Q: The target is a HEAT repeat domain-containing protein from the TACK group: MSHVETKIIDEVAKILYENYVKEKSYSIIDRLSRVTNKELAVSALYEALRGIRNEEERAKFKEFIDIITEKLEKNDIYQIKLLALKALSGGG
The starting nanobody, numbered sequentially: QVKLEESGGGLVQAGGSLRLSCAASGRTSSILATGWFRQTPGKERELVAAISSNGGNIHYADSVKGRFTISRDNAKSTVYLQMNSLKPEDTAVYYCAAAVRGLYSAYWGPGTQVTVSS

Backbone model:
Amino acid sequence: MSHVETKIIDEVAKILYENYVKEKSYSIIDRLSRVTNKELAVSALYEALRGIRNEEERAKFKEFIDIITEKLEKNDIYQIKLLALKALSGGG
Amino acid sequence: QVKLEESGGGLVQAGGSLRLSCAASGRTSSILATGWFRQTPGKERELVAAISSNGGNIHYADSVKGRFTISRDNAKSTVYLQMNSLKPEDTAVYYCAAAVRGLYSAYWGPGTQVTVSS
């Protein structure tokens, strides 16, 4: 797992915090925490993208979706559940 | 670098209560959030409750809202899950997980069994 990949997850967690958690909107966090397969994970991430209006944040979030789409072939769905956890604190 | 250990599981009658503890050691200052997950045979782990490291943000699964309370004791680096009004459906292995700064994955505890009998 590369240094670049770990940095992007913290950035995405911050984006989720700023667009949802900061305003006490937790429905996306709950959905992300419940995903059980790749298709549900990607669907939840695209739904989360809809609530992100800042173009730079949207681009970063979309980059993450592309990475997750490729990486989830390793059968570790927990990365998406852990993103939900990180978002609660703003990703550090 | 971070080690988690759950305690407080056991056998309890429906309607009873249990308090789970998740003690963290090591580089605990890197923990961004702690969550309780639970797992029954044949199913994926599901998030039950989560709390941010500063305690300002808390989330509960709908199935436990109003019955379970997550809290933290910063001095002890410990996160608690108070489980009240327990139902047989709450029977599972409960895991705590810590999301840490700069890591793609989390640290997990070994899990503690909770069994709720009718």
Where do they meet?

A: On a mostly helical target surface around Leu82, Leu85, Lys86 and Leu88, flanked by Tyr26 and the N-terminal region. All structures and binding outcomes here are computed, not measured. Edited residues are the nanobody's; the partners they touch are the target's.

Q: In CDR1, Gly35 grazes Leu85; in CDR3, Arg101 grazes Asp10, Lys86 and Gly92. Evaluate the effect of G35R+R101F.

A: Predicted affinity falls sharply, and no reliable pose emerges. Arginine may not fit in glycine's place, though either edit could be responsible.

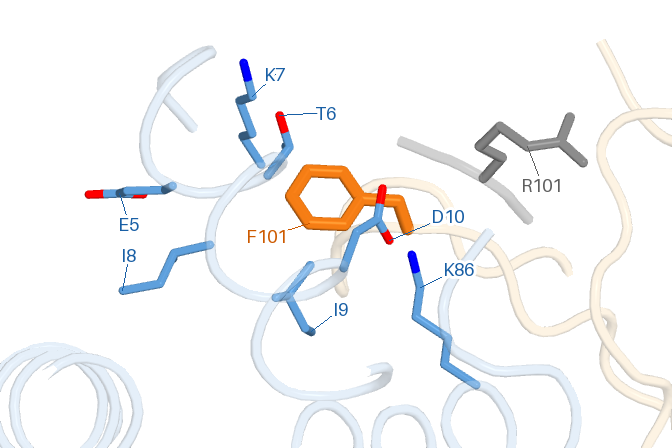
R101F overlaid on the earlier pose near Asp10 and Lys86, with the old side chain gray, the new orange and target residues blue. Only one of the repeated predictions is pictured each time, with dashes for its possible hydrogen bonds; the text follows the consensus of the predictions, so the two can differ.

Q: CDR1's Leu32 rests on Gly91 and makes a backbone hydrogen bond to Ser89; CDR2's Ile58 skims Tyr26. Categorise L32S+I58T.

A: Affinity-neutral, as modelled. Ser32 only brushes Lys86 and Ser89, and Thr58 still skims Tyr26. Neither original side chain seems essential.

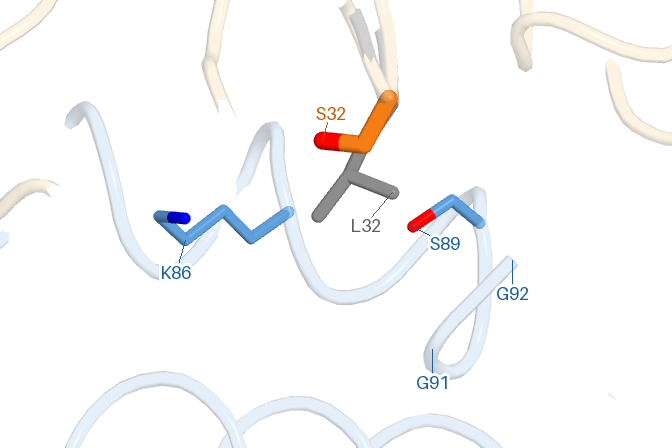
L32S near Lys86, Ser89 and Gly91.

Q: Leu32 has those same contacts, and CDR3's Leu103 bonds to Lys86 through its backbone. Does L32R+L103M strengthen or weaken binding?

A: Neither; predicted binding stays about the same. Arg32 just reaches Ser89, while Met103 keeps the backbone bond, which needs no particular side chain.

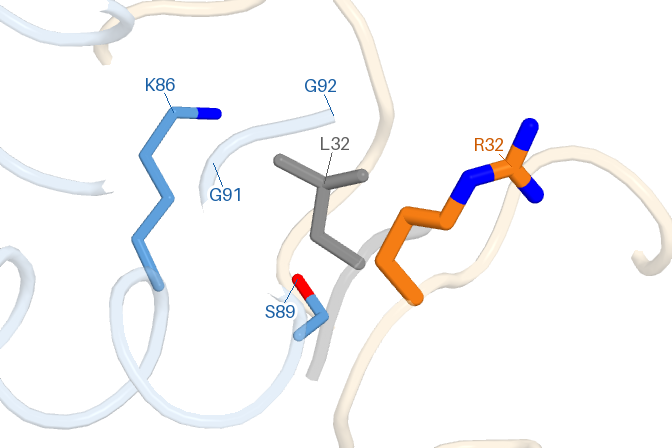
L32R near Ser89 and Gly91.

Q: The backbone of CDR2's Gly56 bonds to Lys24, and CDR3's Ala106 sits against Leu82. Should I prioritize G56D+A106L?

A: Yes; predicted binding rises greatly, making this the incumbent, the best design so far. Both contacts persist. Aspartate may complement the lysine's charge and leucine may cover Leu82 better, but their contributions cannot be separated.

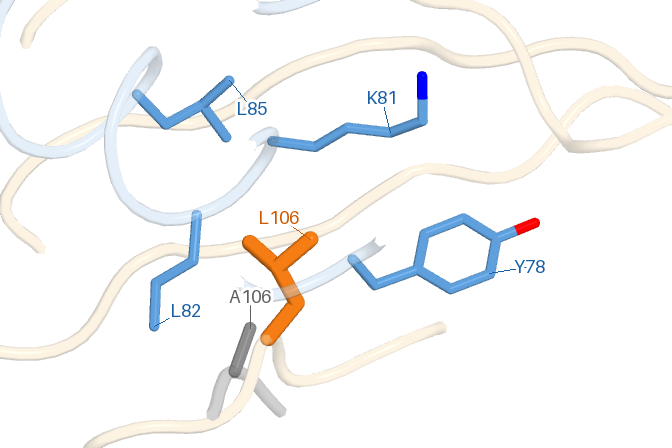
A106L beside Leu82 and Leu85.

Q: CDR2's Asn57 lies against Val21, Tyr26 and Leu88, hydrogen-bonding to Lys24, Tyr26 and the Leu88 backbone. CDR3's Tyr104 contacts Thr6 and Ile9, with a backbone bond to Gln79. Evaluate N57F+Y104V.

A: Predicted affinity drops steeply, with no dependable pose. Phenylalanine cannot make asparagine's side-chain hydrogen bonds, a plausible cause, though Val104 may contribute.

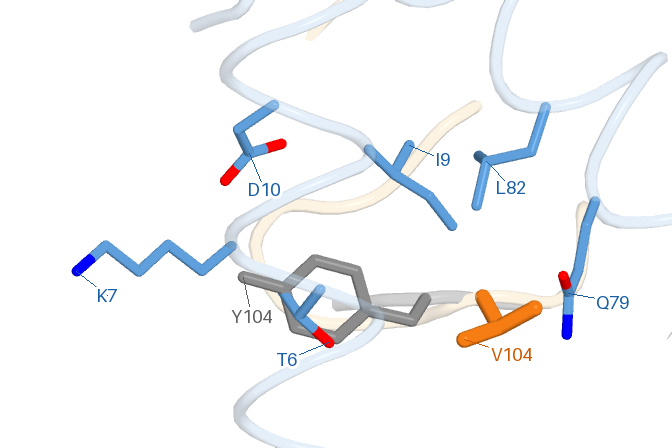
Y104V near Thr6, Ile9 and Gln79.

Q: The backbones of Leu103 and Tyr104 bond to Lys86 and Gln79 respectively. Categorise L103Y+Y104N.

A: Affinity-enhancing in the prediction, so this becomes the incumbent. Both bonds survive. Asn104 trades packing on Thr6 and Ile9 for a hydrogen bond to the Val4 backbone, which may explain the pair's gain.

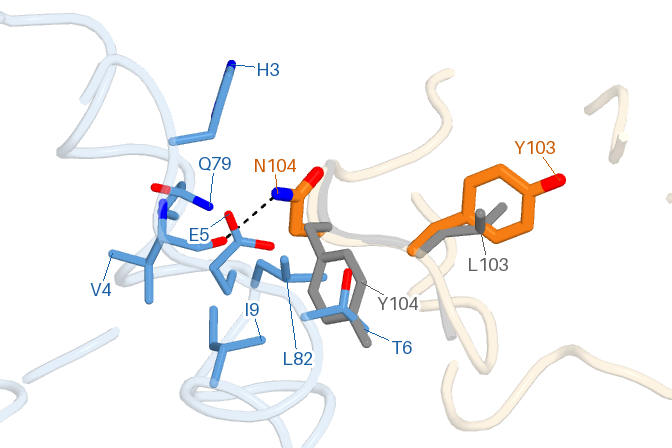
L103Y+Y104N, with the target's Val4, Thr6 and Gln79.

Q: Leu32 now nestles against Lys86 and Gly92, still bonded to Ser89. CDR3's Gly102 lightly touches Thr6, Asp10 and Lys86. Does L32F+G102A strengthen or weaken binding?

A: It is predicted to weaken it greatly, leaving no trustworthy pose. Position 32 has tolerated other residues, so perhaps the loop needs glycine's flexibility at 102, though the rigid phenyl ring could also clash.

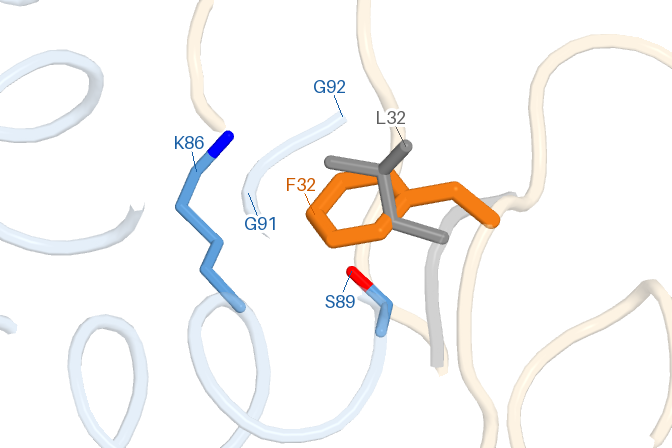
L32F near Lys86 and Gly92.

Q: CDR2's Ser53 grazes Ser89. Should I prioritize S53D?

A: No particular reason; predicted binding is essentially unchanged. Asp53 also just grazes Ser89, apparently finding no partner for its charge.

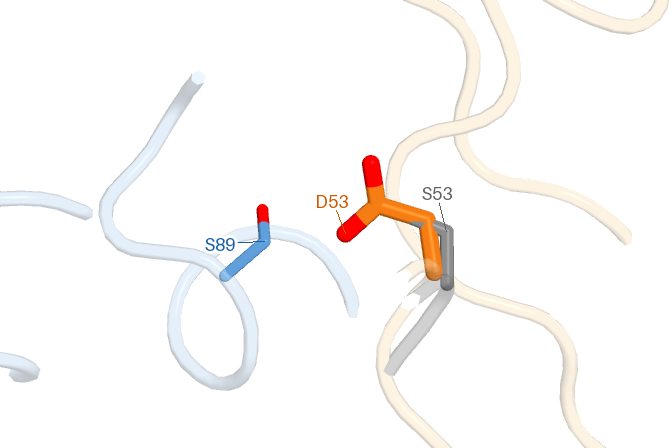
S53D near Ser89.

Q: CDR2's His59 leans on Tyr26 and Asp30 and hydrogen-bonds to the latter. Evaluate H59I.

A: Predicted affinity increases, giving a new incumbent. Ile59 leaves Asp30 and packs against Tyr26 and Leu88, while the nanobody's Ala50 gains contact with Leu85. Burying hydrophobic surface probably pays more here than a polar bond that water can replace.

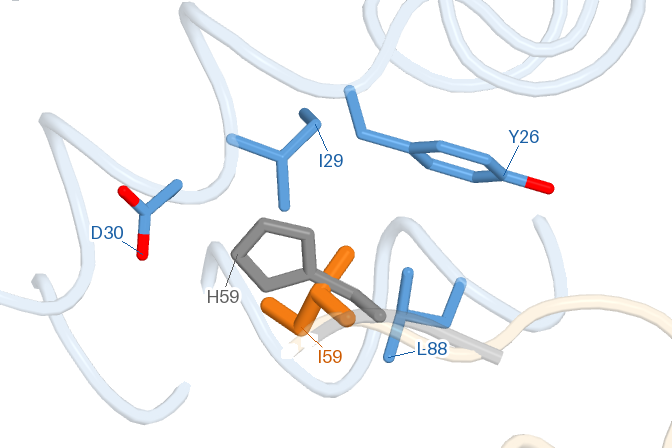
H59I among Tyr26, Asp30 and Leu88.

Q: CDR2's Ile51 scarcely reaches Leu88. Categorise I51V.

A: Affinity-neutral by prediction. Valine is equally peripheral, so the missing carbon probably did little for the interface.

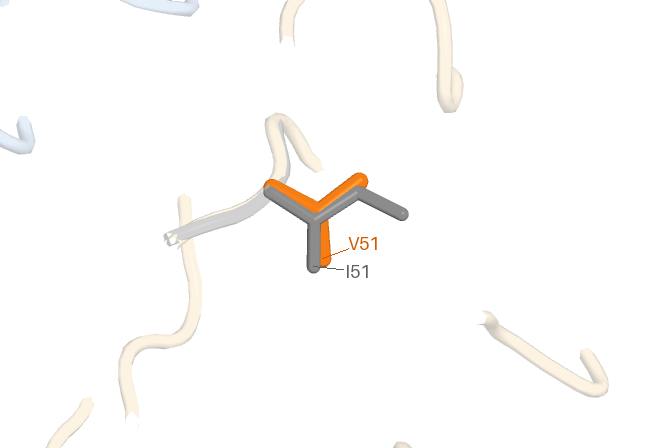
I51V, with no target residue close enough to draw.

Q: Tyr103 holds the backbone bond to Lys86. Does Y103R strengthen or weaken binding?

A: Neither; modelled binding holds steady. Arginine retains the bond, suggesting that the backbone matters most here.

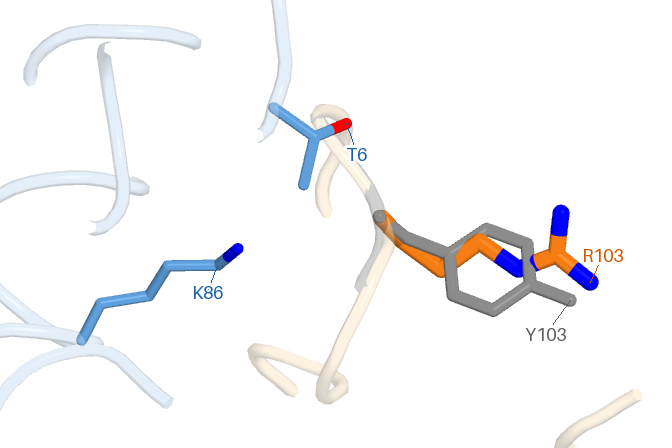
Y103R near Thr6 and Lys86.

Q: CDR3's Ala99 sits against Leu85 and Lys86, and Leu106 against Leu82. Should I prioritize A99L+L106A?

A: No; predicted binding falls heavily, and the pose becomes uncertain. Earlier designs docked with Ala106, so crowding by Leu99 is the likelier cause, perhaps compounded by thinner packing at 106.

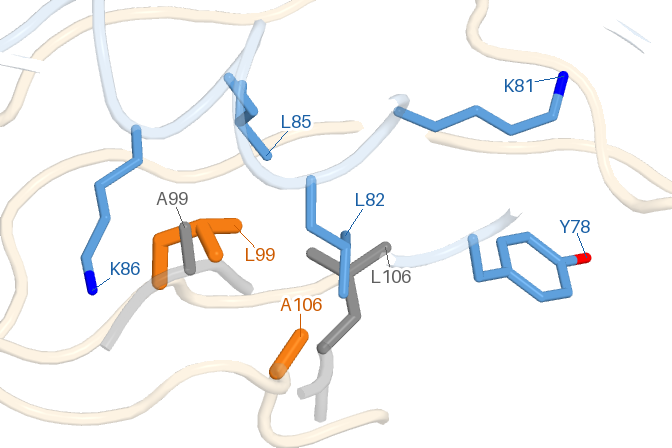
A99L+L106A beside Leu82, Leu85 and Lys86.

Q: Asn57 still hydrogen-bonds to Lys24, Tyr26 and the Leu88 backbone. Evaluate N57L alone.

A: Predicted affinity decreases sharply, without a credible pose. Leucine is similar in size but has no amide, which points to the lost hydrogen bonds.

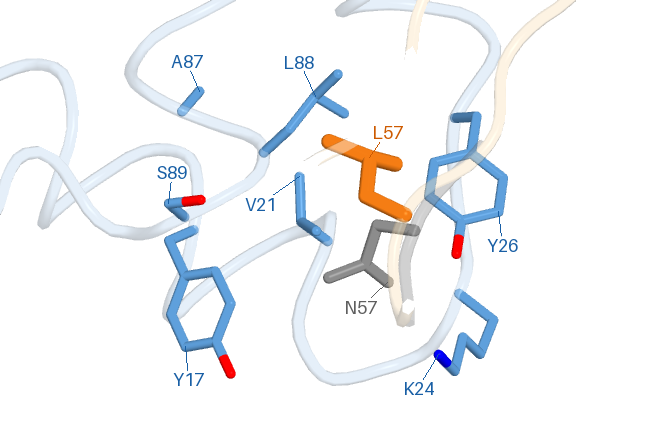
N57L overlaid on the earlier pose among Lys24, Tyr26 and Leu88.

Q: Asn57 also packs against Val21, Tyr26 and Leu88. Categorise N57M.

A: Strongly affinity-reducing in the prediction, again with no settled pose. Even a flexible hydrophobic chain seems unable to replace the amide.

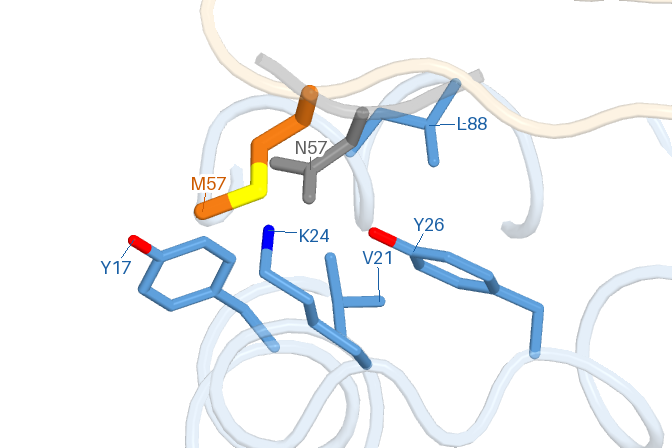
N57M near Val21, Tyr26 and Leu88.

Q: CDR2's Ser52 rests on Leu88. Does S52V strengthen or weaken binding?

A: It is predicted to weaken it. Val52 adds contact with Ser89, and the nanobody's Asp56 gains a salt bridge to Lys24, but its Leu32 loses Ser89 and its Ala50 loses Leu85. The branched side chain may nudge neighbouring contacts apart.

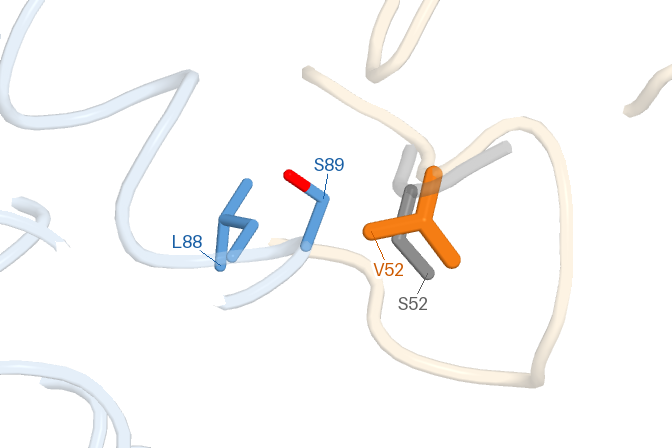
S52V beside Leu88 and Ser89.

Q: CDR1's Ala33 touches Leu85, and Asn57 has its bonds to Lys24, Tyr26 and Leu88. Should I prioritize A33Y+N57V?

A: No; predicted binding plunges, and no convincing pose remains. Losing the amide could suffice, so the effect of Tyr33 is unresolved.

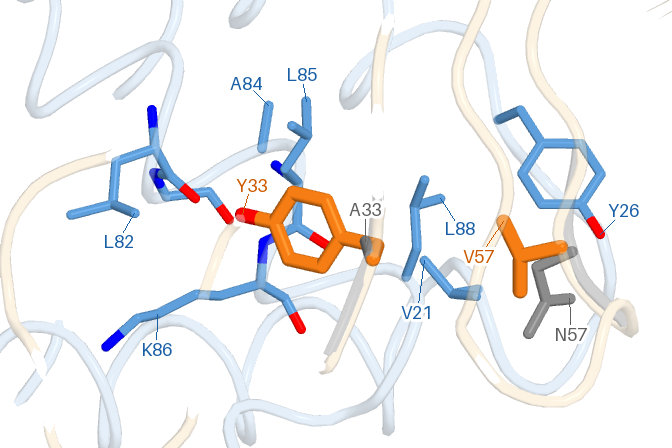
A33Y+N57V overlaid on the earlier pose near Tyr26, Leu85 and Leu88.

Q: Leu32 lies against Lys86, Ser89 and Gly91, with its backbone bond to Ser89. Evaluate L32M.

A: No discernible effect on predicted affinity. Methionine keeps those contacts and adds Gly92, but packing against this terminal tail seems to earn little.

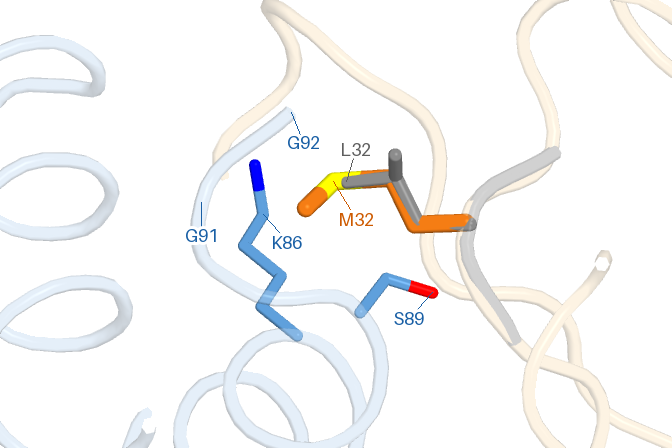
L32M near Ser89, Gly91 and Gly92.

Q: Ile59 packs against Tyr26 and Leu88, and Leu106 against Leu82. Categorise I59H+L106M.

A: Affinity-reducing, as computed. His59 regains its Asp30 bond but gives up both hydrophobic partners, while Met106 spreads across Lys81, Leu82 and Leu85. Undoing the favorable H59I step could explain the loss, so methionine's own effect is unclear.

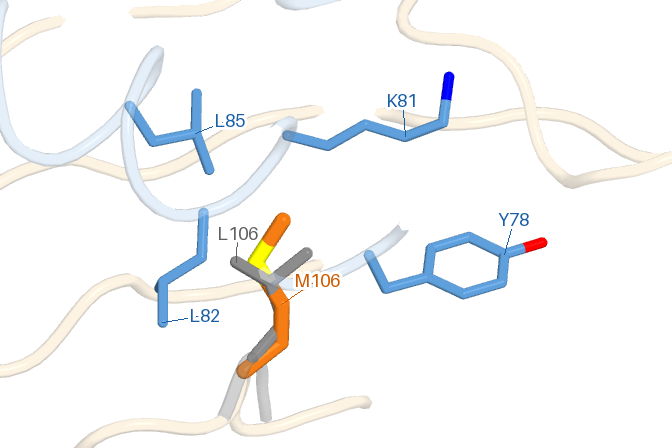
L106M beside Lys81, Leu82 and Leu85.

Q: Which design is best overall?

A: The incumbent carrying G56D+H59I+L103Y+Y104N+A106L, with a confidently modelled interface and far better predicted binding than the start: QVKLEESGGGLVQAGGSLRLSCAASGRTSSILATGWFRQTPGKERELVAAISSNGDNIIYADSVKGRFTISRDNAKSTVYLQMNSLKPEDTAVYYCAAAVRGYNSLYWGPGTQVTVSS

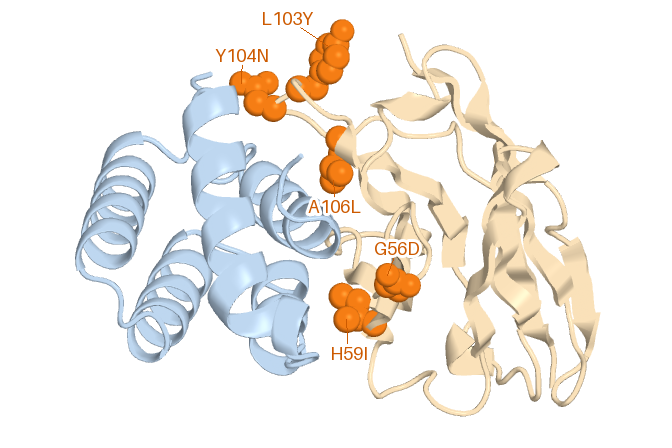
The final complex, target pale blue and nanobody pale orange, with changed side chains as orange spheres.

Q: What does this target want from a binder?

A: The predictions favor precise hydrogen bonding beside hydrophobic packing. Keep the nanobody's Asn57 for the target's Lys24, Tyr26 and Leu88 backbone, and place isoleucine at 59 against Tyr26 and Leu88. Asp56 by Lys24 and Leu106 on Leu82 are favored as a pair. So are Tyr103 and Asn104, whose backbones bond to Lys86 and Gln79 while the asparagine reaches Val4. The unedited framework residues Phe37 and Leu47 help cover Leu85.

Positions 32, 51, 53, 58 and 103 accept some variation with little predicted change. Avoid hydrophobic replacements at 57 and valine at 52. Keeping Ala33, Gly35, Ala99 and Gly102 small also looks prudent, though each was enlarged only alongside another edit.